The target was an Smr domain-containing protein from Brachyspira, possibly a single domain of it.

Target sequence: MLNKYDFHGKSAKETKLELINILETLINNNFSNSIEIVFGRGLHSINNKPILRHVVIRVVKKYKKIGHIKKYFLRKRTLGGSIIVRLYNQ

Starting nanobody (the binder), numbered sequentially along the chain: QVQLQESGGGLVQAGGSLRLSCAASGSLLLFYKLGWYRQAPGKQRELVAVIKGRKIKYADSVKGRFTISRDNAKNTVYLQMDSLRPEDTAVYYCNAERASDGSVTYWGQGTQVTVSS

All structures and binding effects described here were computed, and none has been tested by experiment.

The first variant, K55R in the binder's CDR2, was predicted to be neutral. Neither lysine nor arginine held a steady contact with the target, and the starting design remained the incumbent.

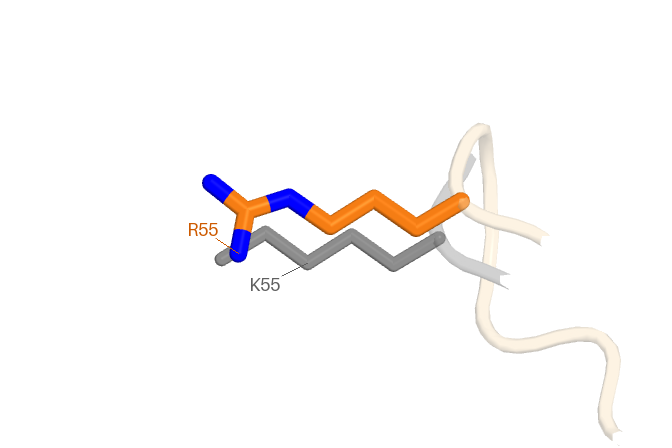
K55R has no target residue near enough to draw; close-ups show old side chains in gray, new ones in orange and target residues in blue. Throughout, dashed lines are the polar contacts of just the one model drawn; the description keeps to bonds found in a majority of the models.

L30I in CDR1 was predicted to strengthen binding and was carried forward. Binder residue 30 kept its backbone hydrogen bond to target His68 but stopped packing against Ile27 and His68. Binder Phe31 gained contact with target Asn28 and a backbone hydrogen bond to His68, and binder Lys33 reached target Ile66, although binder Ser100 left target Ile20. The β-branched isoleucine may have helped by repositioning its neighbours.

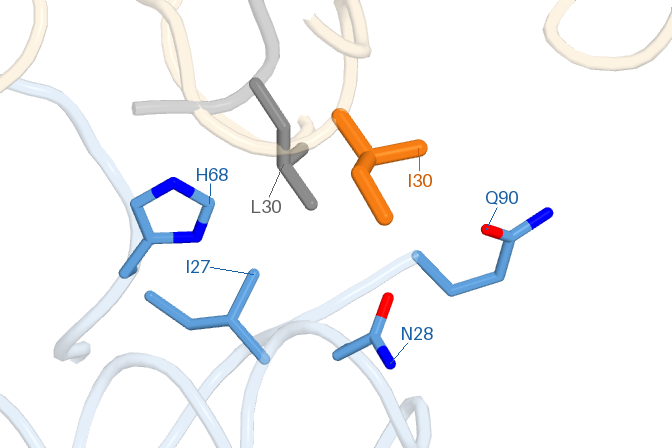
L30I is shown with target Ile27, Asn28, His68 and Gln90.

K52F with G53T in CDR2 scored far below the incumbent. Binder Lys52 had rested against target Ile66, and Gly53 had grazed Ile66 and Gly67. The variant could not be placed reliably on the target, so no new contacts were available to explain the loss.

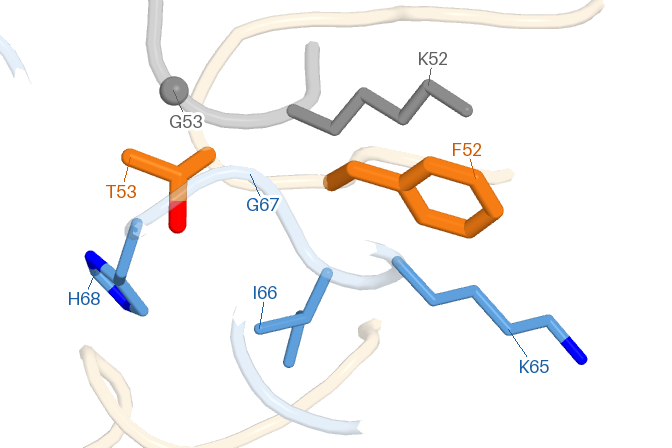
K52F and G53T are shown with target Lys65, Ile66, Gly67 and His68.

A99V in CDR3 was predicted to be strongly deleterious. Binder Ala99 had nestled against target Lys62, Tyr63 and Ile66, whereas the valine variant had no dependable binding geometry.

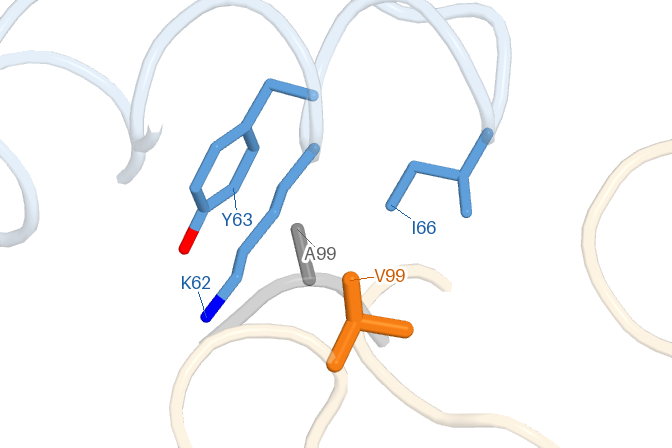
A99V is shown with target Lys62, Tyr63 and Ile66.

With L28N, K52E and A99V together, the modelled interface improved, and all three swaps entered the incumbent. Binder Asn28 hydrogen-bonded to the target's own Asn28, which leucine had only brushed. Binder Glu52 kept the contact with target Ile66 and added a salt bridge to Lys65, replacing like charges with complementary ones. Binder Val99 touched the same residues as alanine had, while binder Phe31 reached target Tyr63 and traded its backbone bond to His68 for packing. Because A99V alone had fared so badly, valine's fit appeared to depend on one or both accompanying swaps.

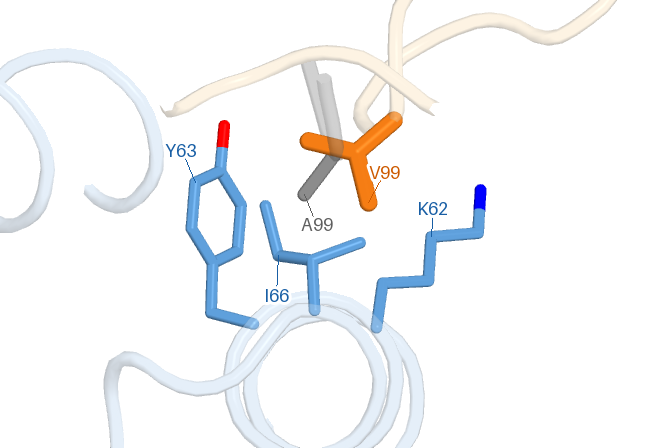
A99V is shown with target Lys62, Tyr63 and Ile66.

N28L with K33R, both in CDR1, was predicted to diminish binding sharply. Leucine still touched target Asn28 but could not hydrogen-bond to it, and binder Phe31 lost contact with that residue. Binder Arg33 brought a positive charge near target Lys65, where Lys33 had made no steady contact. The lost bond and the repulsion could both have contributed.

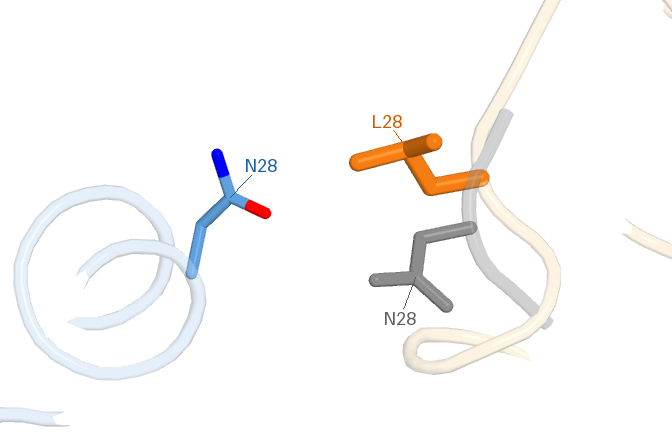
N28L is shown with target Asn28.

R98H with S100A in CDR3 scored above the incumbent and replaced it. Binder His98 exchanged arginine's salt bridge with target Glu24 for a hydrogen bond and also lay against Ile20. Binder Ala100 lost serine's backbone bond to target Lys62 but fitted against Ile20, Lys62 and Tyr63. Binder Asp101 gained a salt bridge to target Lys16, while CDR1 loosened its hold on His68. The smaller side chains may have let CDR3 settle more closely, though their effects were not separated.

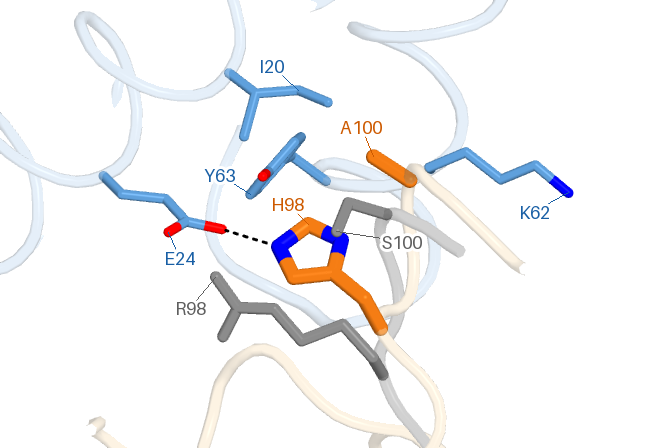
R98H and S100A are shown with target Ile20, Glu24, Lys62 and Tyr63.

N28D with F31L was predicted to weaken binding greatly. The swaps replaced the amide bonded to target Asn28 and the aromatic ring spanning target Glu24, Ile27, Asn28 and Tyr63. No reliable complex emerged, and neither swap could be singled out.

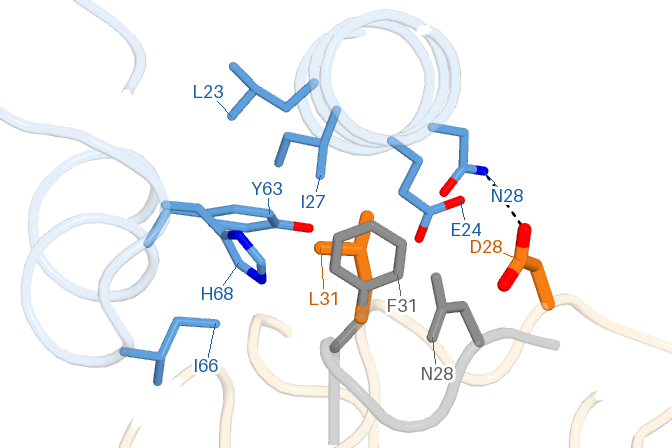
N28D and F31L are shown with target Leu23, Glu24, Ile27, Asn28, Tyr63, Ile66 and His68.

Under I30Y and D101R, the modelled interface deteriorated markedly. Binder Tyr30 kept the contact with target His68 and added a backbone hydrogen bond. Binder Arg101 gave up aspartate's salt bridge to target Lys16 and turned to Ile20, Asn21 and Glu24, pairing with the glutamate. Binder His98 lost target Ile20 and Ala100 lost Lys62, suggesting that the new bonds came at the expense of CDR3's fit.

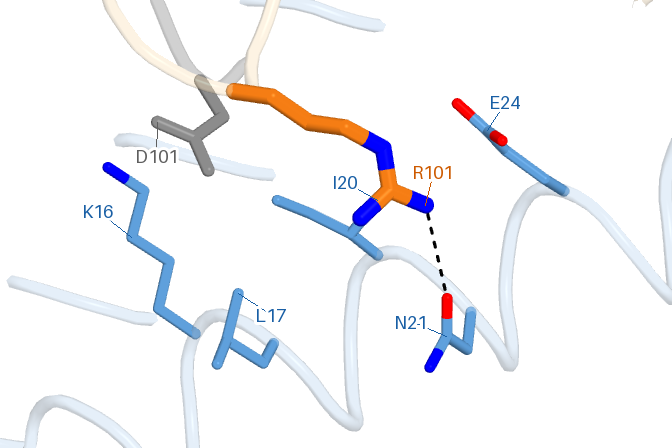
D101R is shown with target Lys16, Leu17, Ile20, Asn21 and Glu24.

The combination of F31Y, G53L and D101E scored far below the incumbent. It added a hydroxyl to the binder's Phe31 ring, put bulk beside target Ile66 and lengthened the acid paired with target Lys16. Crowding was a possible cause, but the variant's placement was too uncertain to tell.

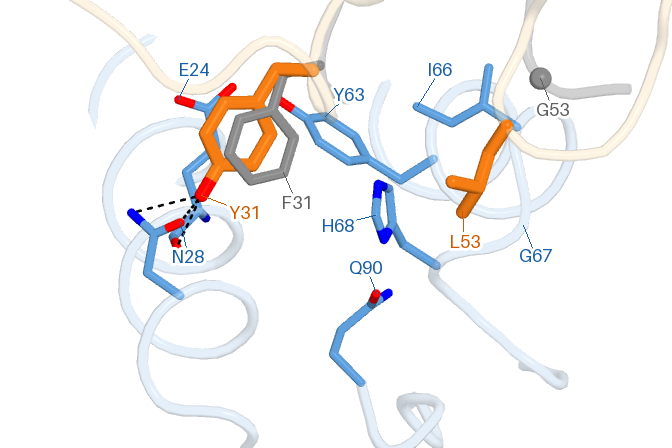
F31Y and G53L are shown with target Glu24, Asn28, Tyr63, Ile66, Gly67, His68 and Gln90.

F31H, E52T and H98Y together were predicted to be highly deleterious. The binder shifted on the target, with His31 bonding to target Glu24 and touching Tyr63 but no longer covering Ile27 or Asn28. Binder Thr52 lacked the salt bridge to target Lys65, and Tyr98 found no steady partner. New backbone bonds to target His68 and Ile66 apparently could not offset these losses and the reduced CDR3 packing.

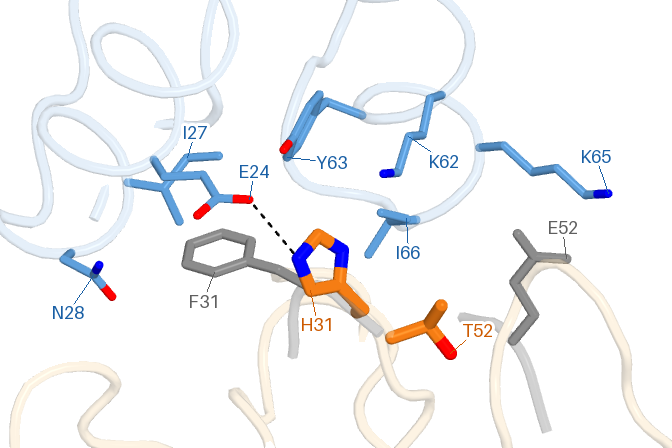
F31H and E52T are shown with target Glu24, Ile27, Asn28, Lys62, Tyr63, Lys65 and Ile66.

I30Y with H98L was predicted to diminish binding substantially. Binder Tyr30 added contact with target Ile27 and a backbone bond to His68, but Leu98 only skimmed target Ile20 and Glu24 and could not supply histidine's hydrogen bond. That loss was a plausible cause, although tyrosine was never tested alone.

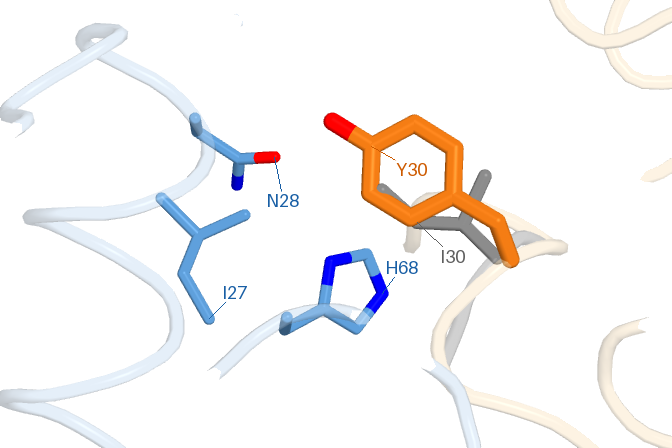
I30Y is shown with target Ile27, Asn28 and His68.

A variant carrying I56T, K57D and H98F scored well below the incumbent. Binder positions 56 and 57 in CDR2 had no lasting target contact before or after. Binder Phe98 leaned on target Glu24 without a hydrogen bond and left Ile20, while the salt bridge from binder Asp101 to target Lys16 disappeared.

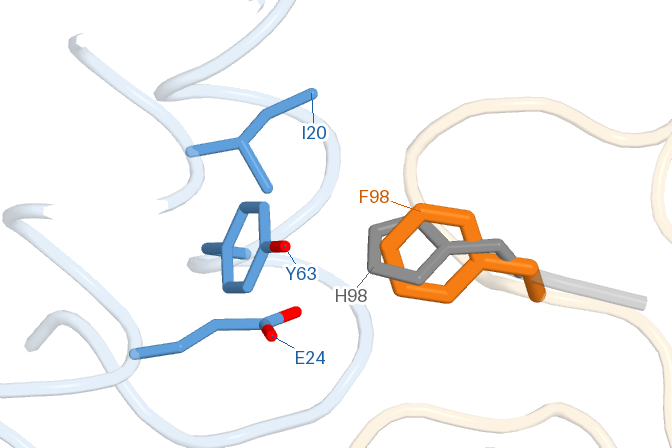
H98F is shown with target Ile20, Glu24 and Tyr63.

I30A, F31S and A100V were jointly predicted to weaken binding severely. They trimmed the CDR1 side chains that covered target His68, Ile27 and their neighbours, and enlarged the residue facing target Ile20, Lys62 and Tyr63. Either lost nonpolar surface or crowding could have mattered, but the modelling gave no trustworthy arrangement.

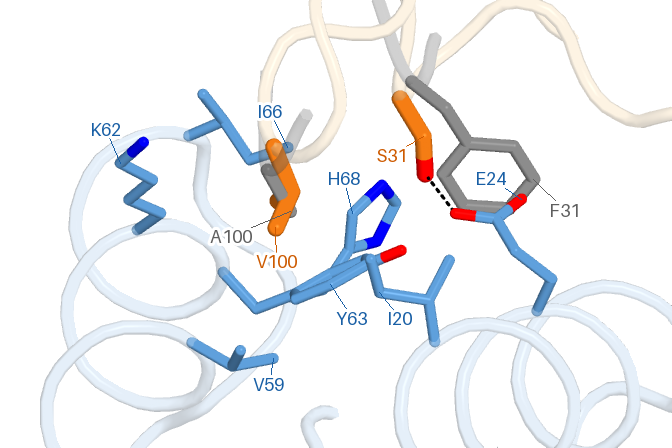
F31S and A100V are shown with target Ile20, Glu24, Val59, Lys62, Tyr63, Ile66 and His68.

With H98F alone, the modelled interface deteriorated greatly. The contacts changed just as they had alongside I56T and K57D, including loss of the bonds to target Glu24 and Lys16, so this swap was enough to account for that earlier decline. An aromatic ring evidently did not suffice, probably because the carboxylate of Glu24 favors a well-placed hydrogen-bond donor.

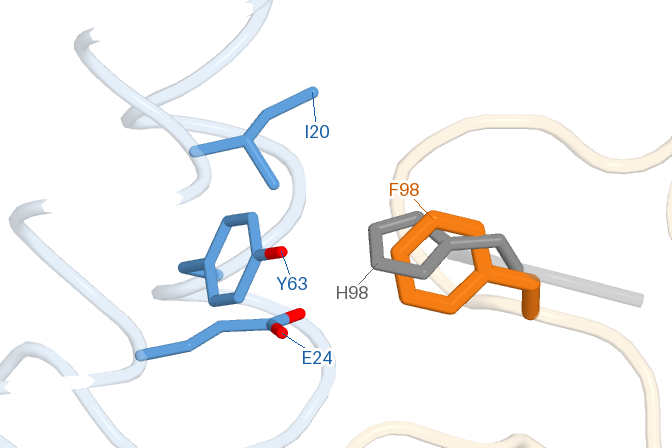
H98F is shown with target Ile20, Glu24 and Tyr63.

K33R with K57D was predicted to be neutral, and the incumbent stood. Neither binder position engaged the target steadily before or after. Arg33 showed no close approach to target Lys65 this time, so its earlier repulsion seemed to depend on context.

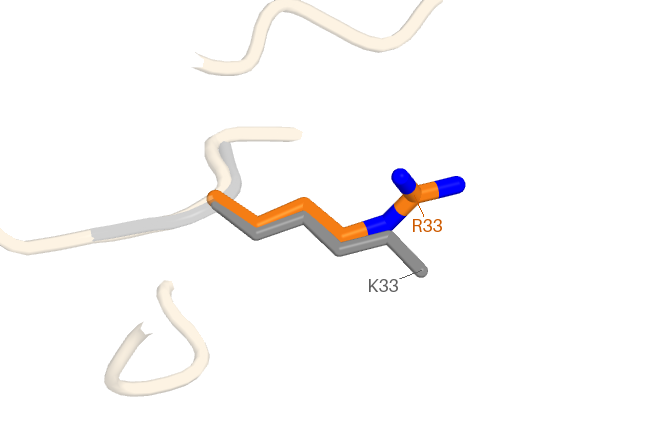
K33R is shown, with no target residue near enough to draw.

F31D with G53D was predicted to be strongly deleterious. An acid replaced the binder ring that lay against target Ile27 and the acidic Glu24, and another replaced the glycine beside Ile66. Burying charge there would probably be costly, although no credible complex was obtained to show it.

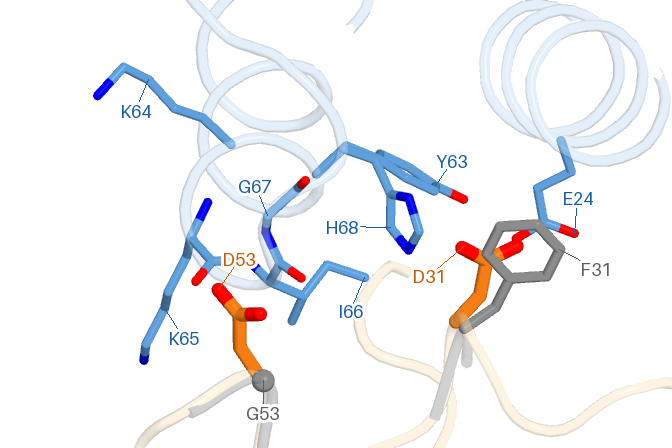
F31D and G53D, laid onto the earlier design's pose, are shown with target Glu24, Tyr63, Lys64, Lys65, Ile66, Gly67 and His68.

I30S with K55R scored about level with the incumbent and was not adopted. Binder Ser30 replaced isoleucine's packing against target His68 with backbone and side-chain hydrogen bonds, and binder Phe31 gained contact with His68, which may have compensated. Binder Arg55 lost lysine's glancing contact with target Lys65.

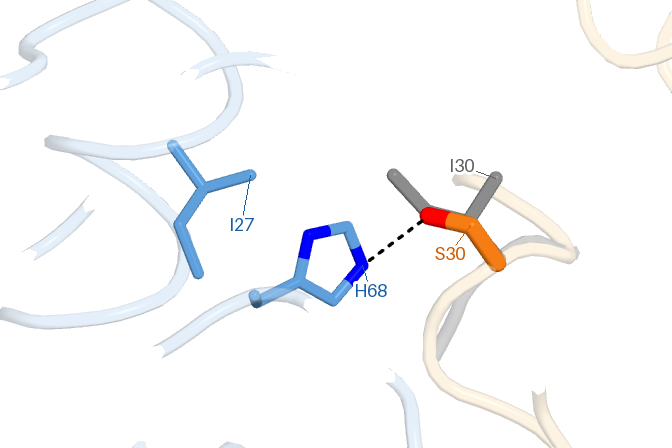
I30S is shown with target Ile27 and His68.

The best design overall carried L28N, L30I, K52E, R98H, A99V and S100A. It scored far above the starting nanobody, and its interface was predicted with confidence.

Final sequence: QVQLQESGGGLVQAGGSLRLSCAASGSNLIFYKLGWYRQAPGKQRELVAVIEGRKIKYADSVKGRFTISRDNAKNTVYLQMDSLRPEDTAVYYCNAEHVADGSVTYWGQGTQVTVSS

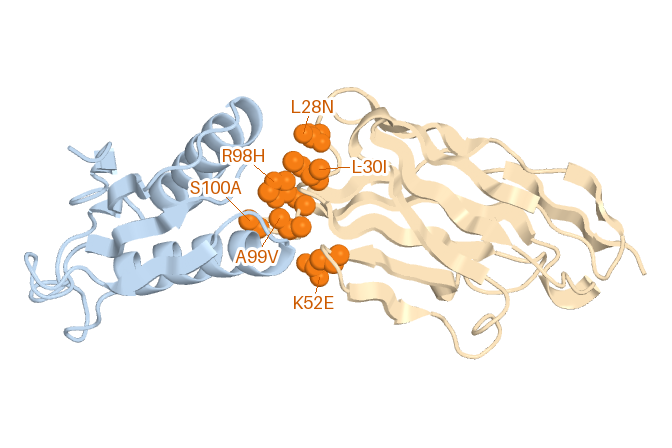
The final complex is shown with the target in pale blue, the binder in pale orange and side chains that differ from the start as orange spheres.

The predictions favored a nonpolar core on the target's helices, bordered by matched polar partners. In the binder, that meant phenylalanine at 31 over target Glu24, Ile27, Asn28 and Tyr63, with compact Val99 and Ala100 covering target Ile20, Lys62, Tyr63 and Ile66 between them. Valine was favored only in company with Asn28 and Glu52. Around this core, the models preferred an amide at binder 28 for target Asn28, acids at 52 and 101 for target Lys65 and Lys16, and histidine at 98 for target Glu24 and Ile20. Binder position 30 accepted isoleucine or serine beside target His68, and positions 55 and 57 tolerated the swaps tried.

The predictions argued most directly against phenylalanine at binder 98, and variants with leucine or tyrosine there also scored far lower. So did every variant that replaced Phe31 or Gly53, introduced Tyr30 or reversed the charge at 101, although those swaps were tested only in combinations. New hydrogen bonds or salt bridges did not rescue variants in which the fit of CDR3 had loosened.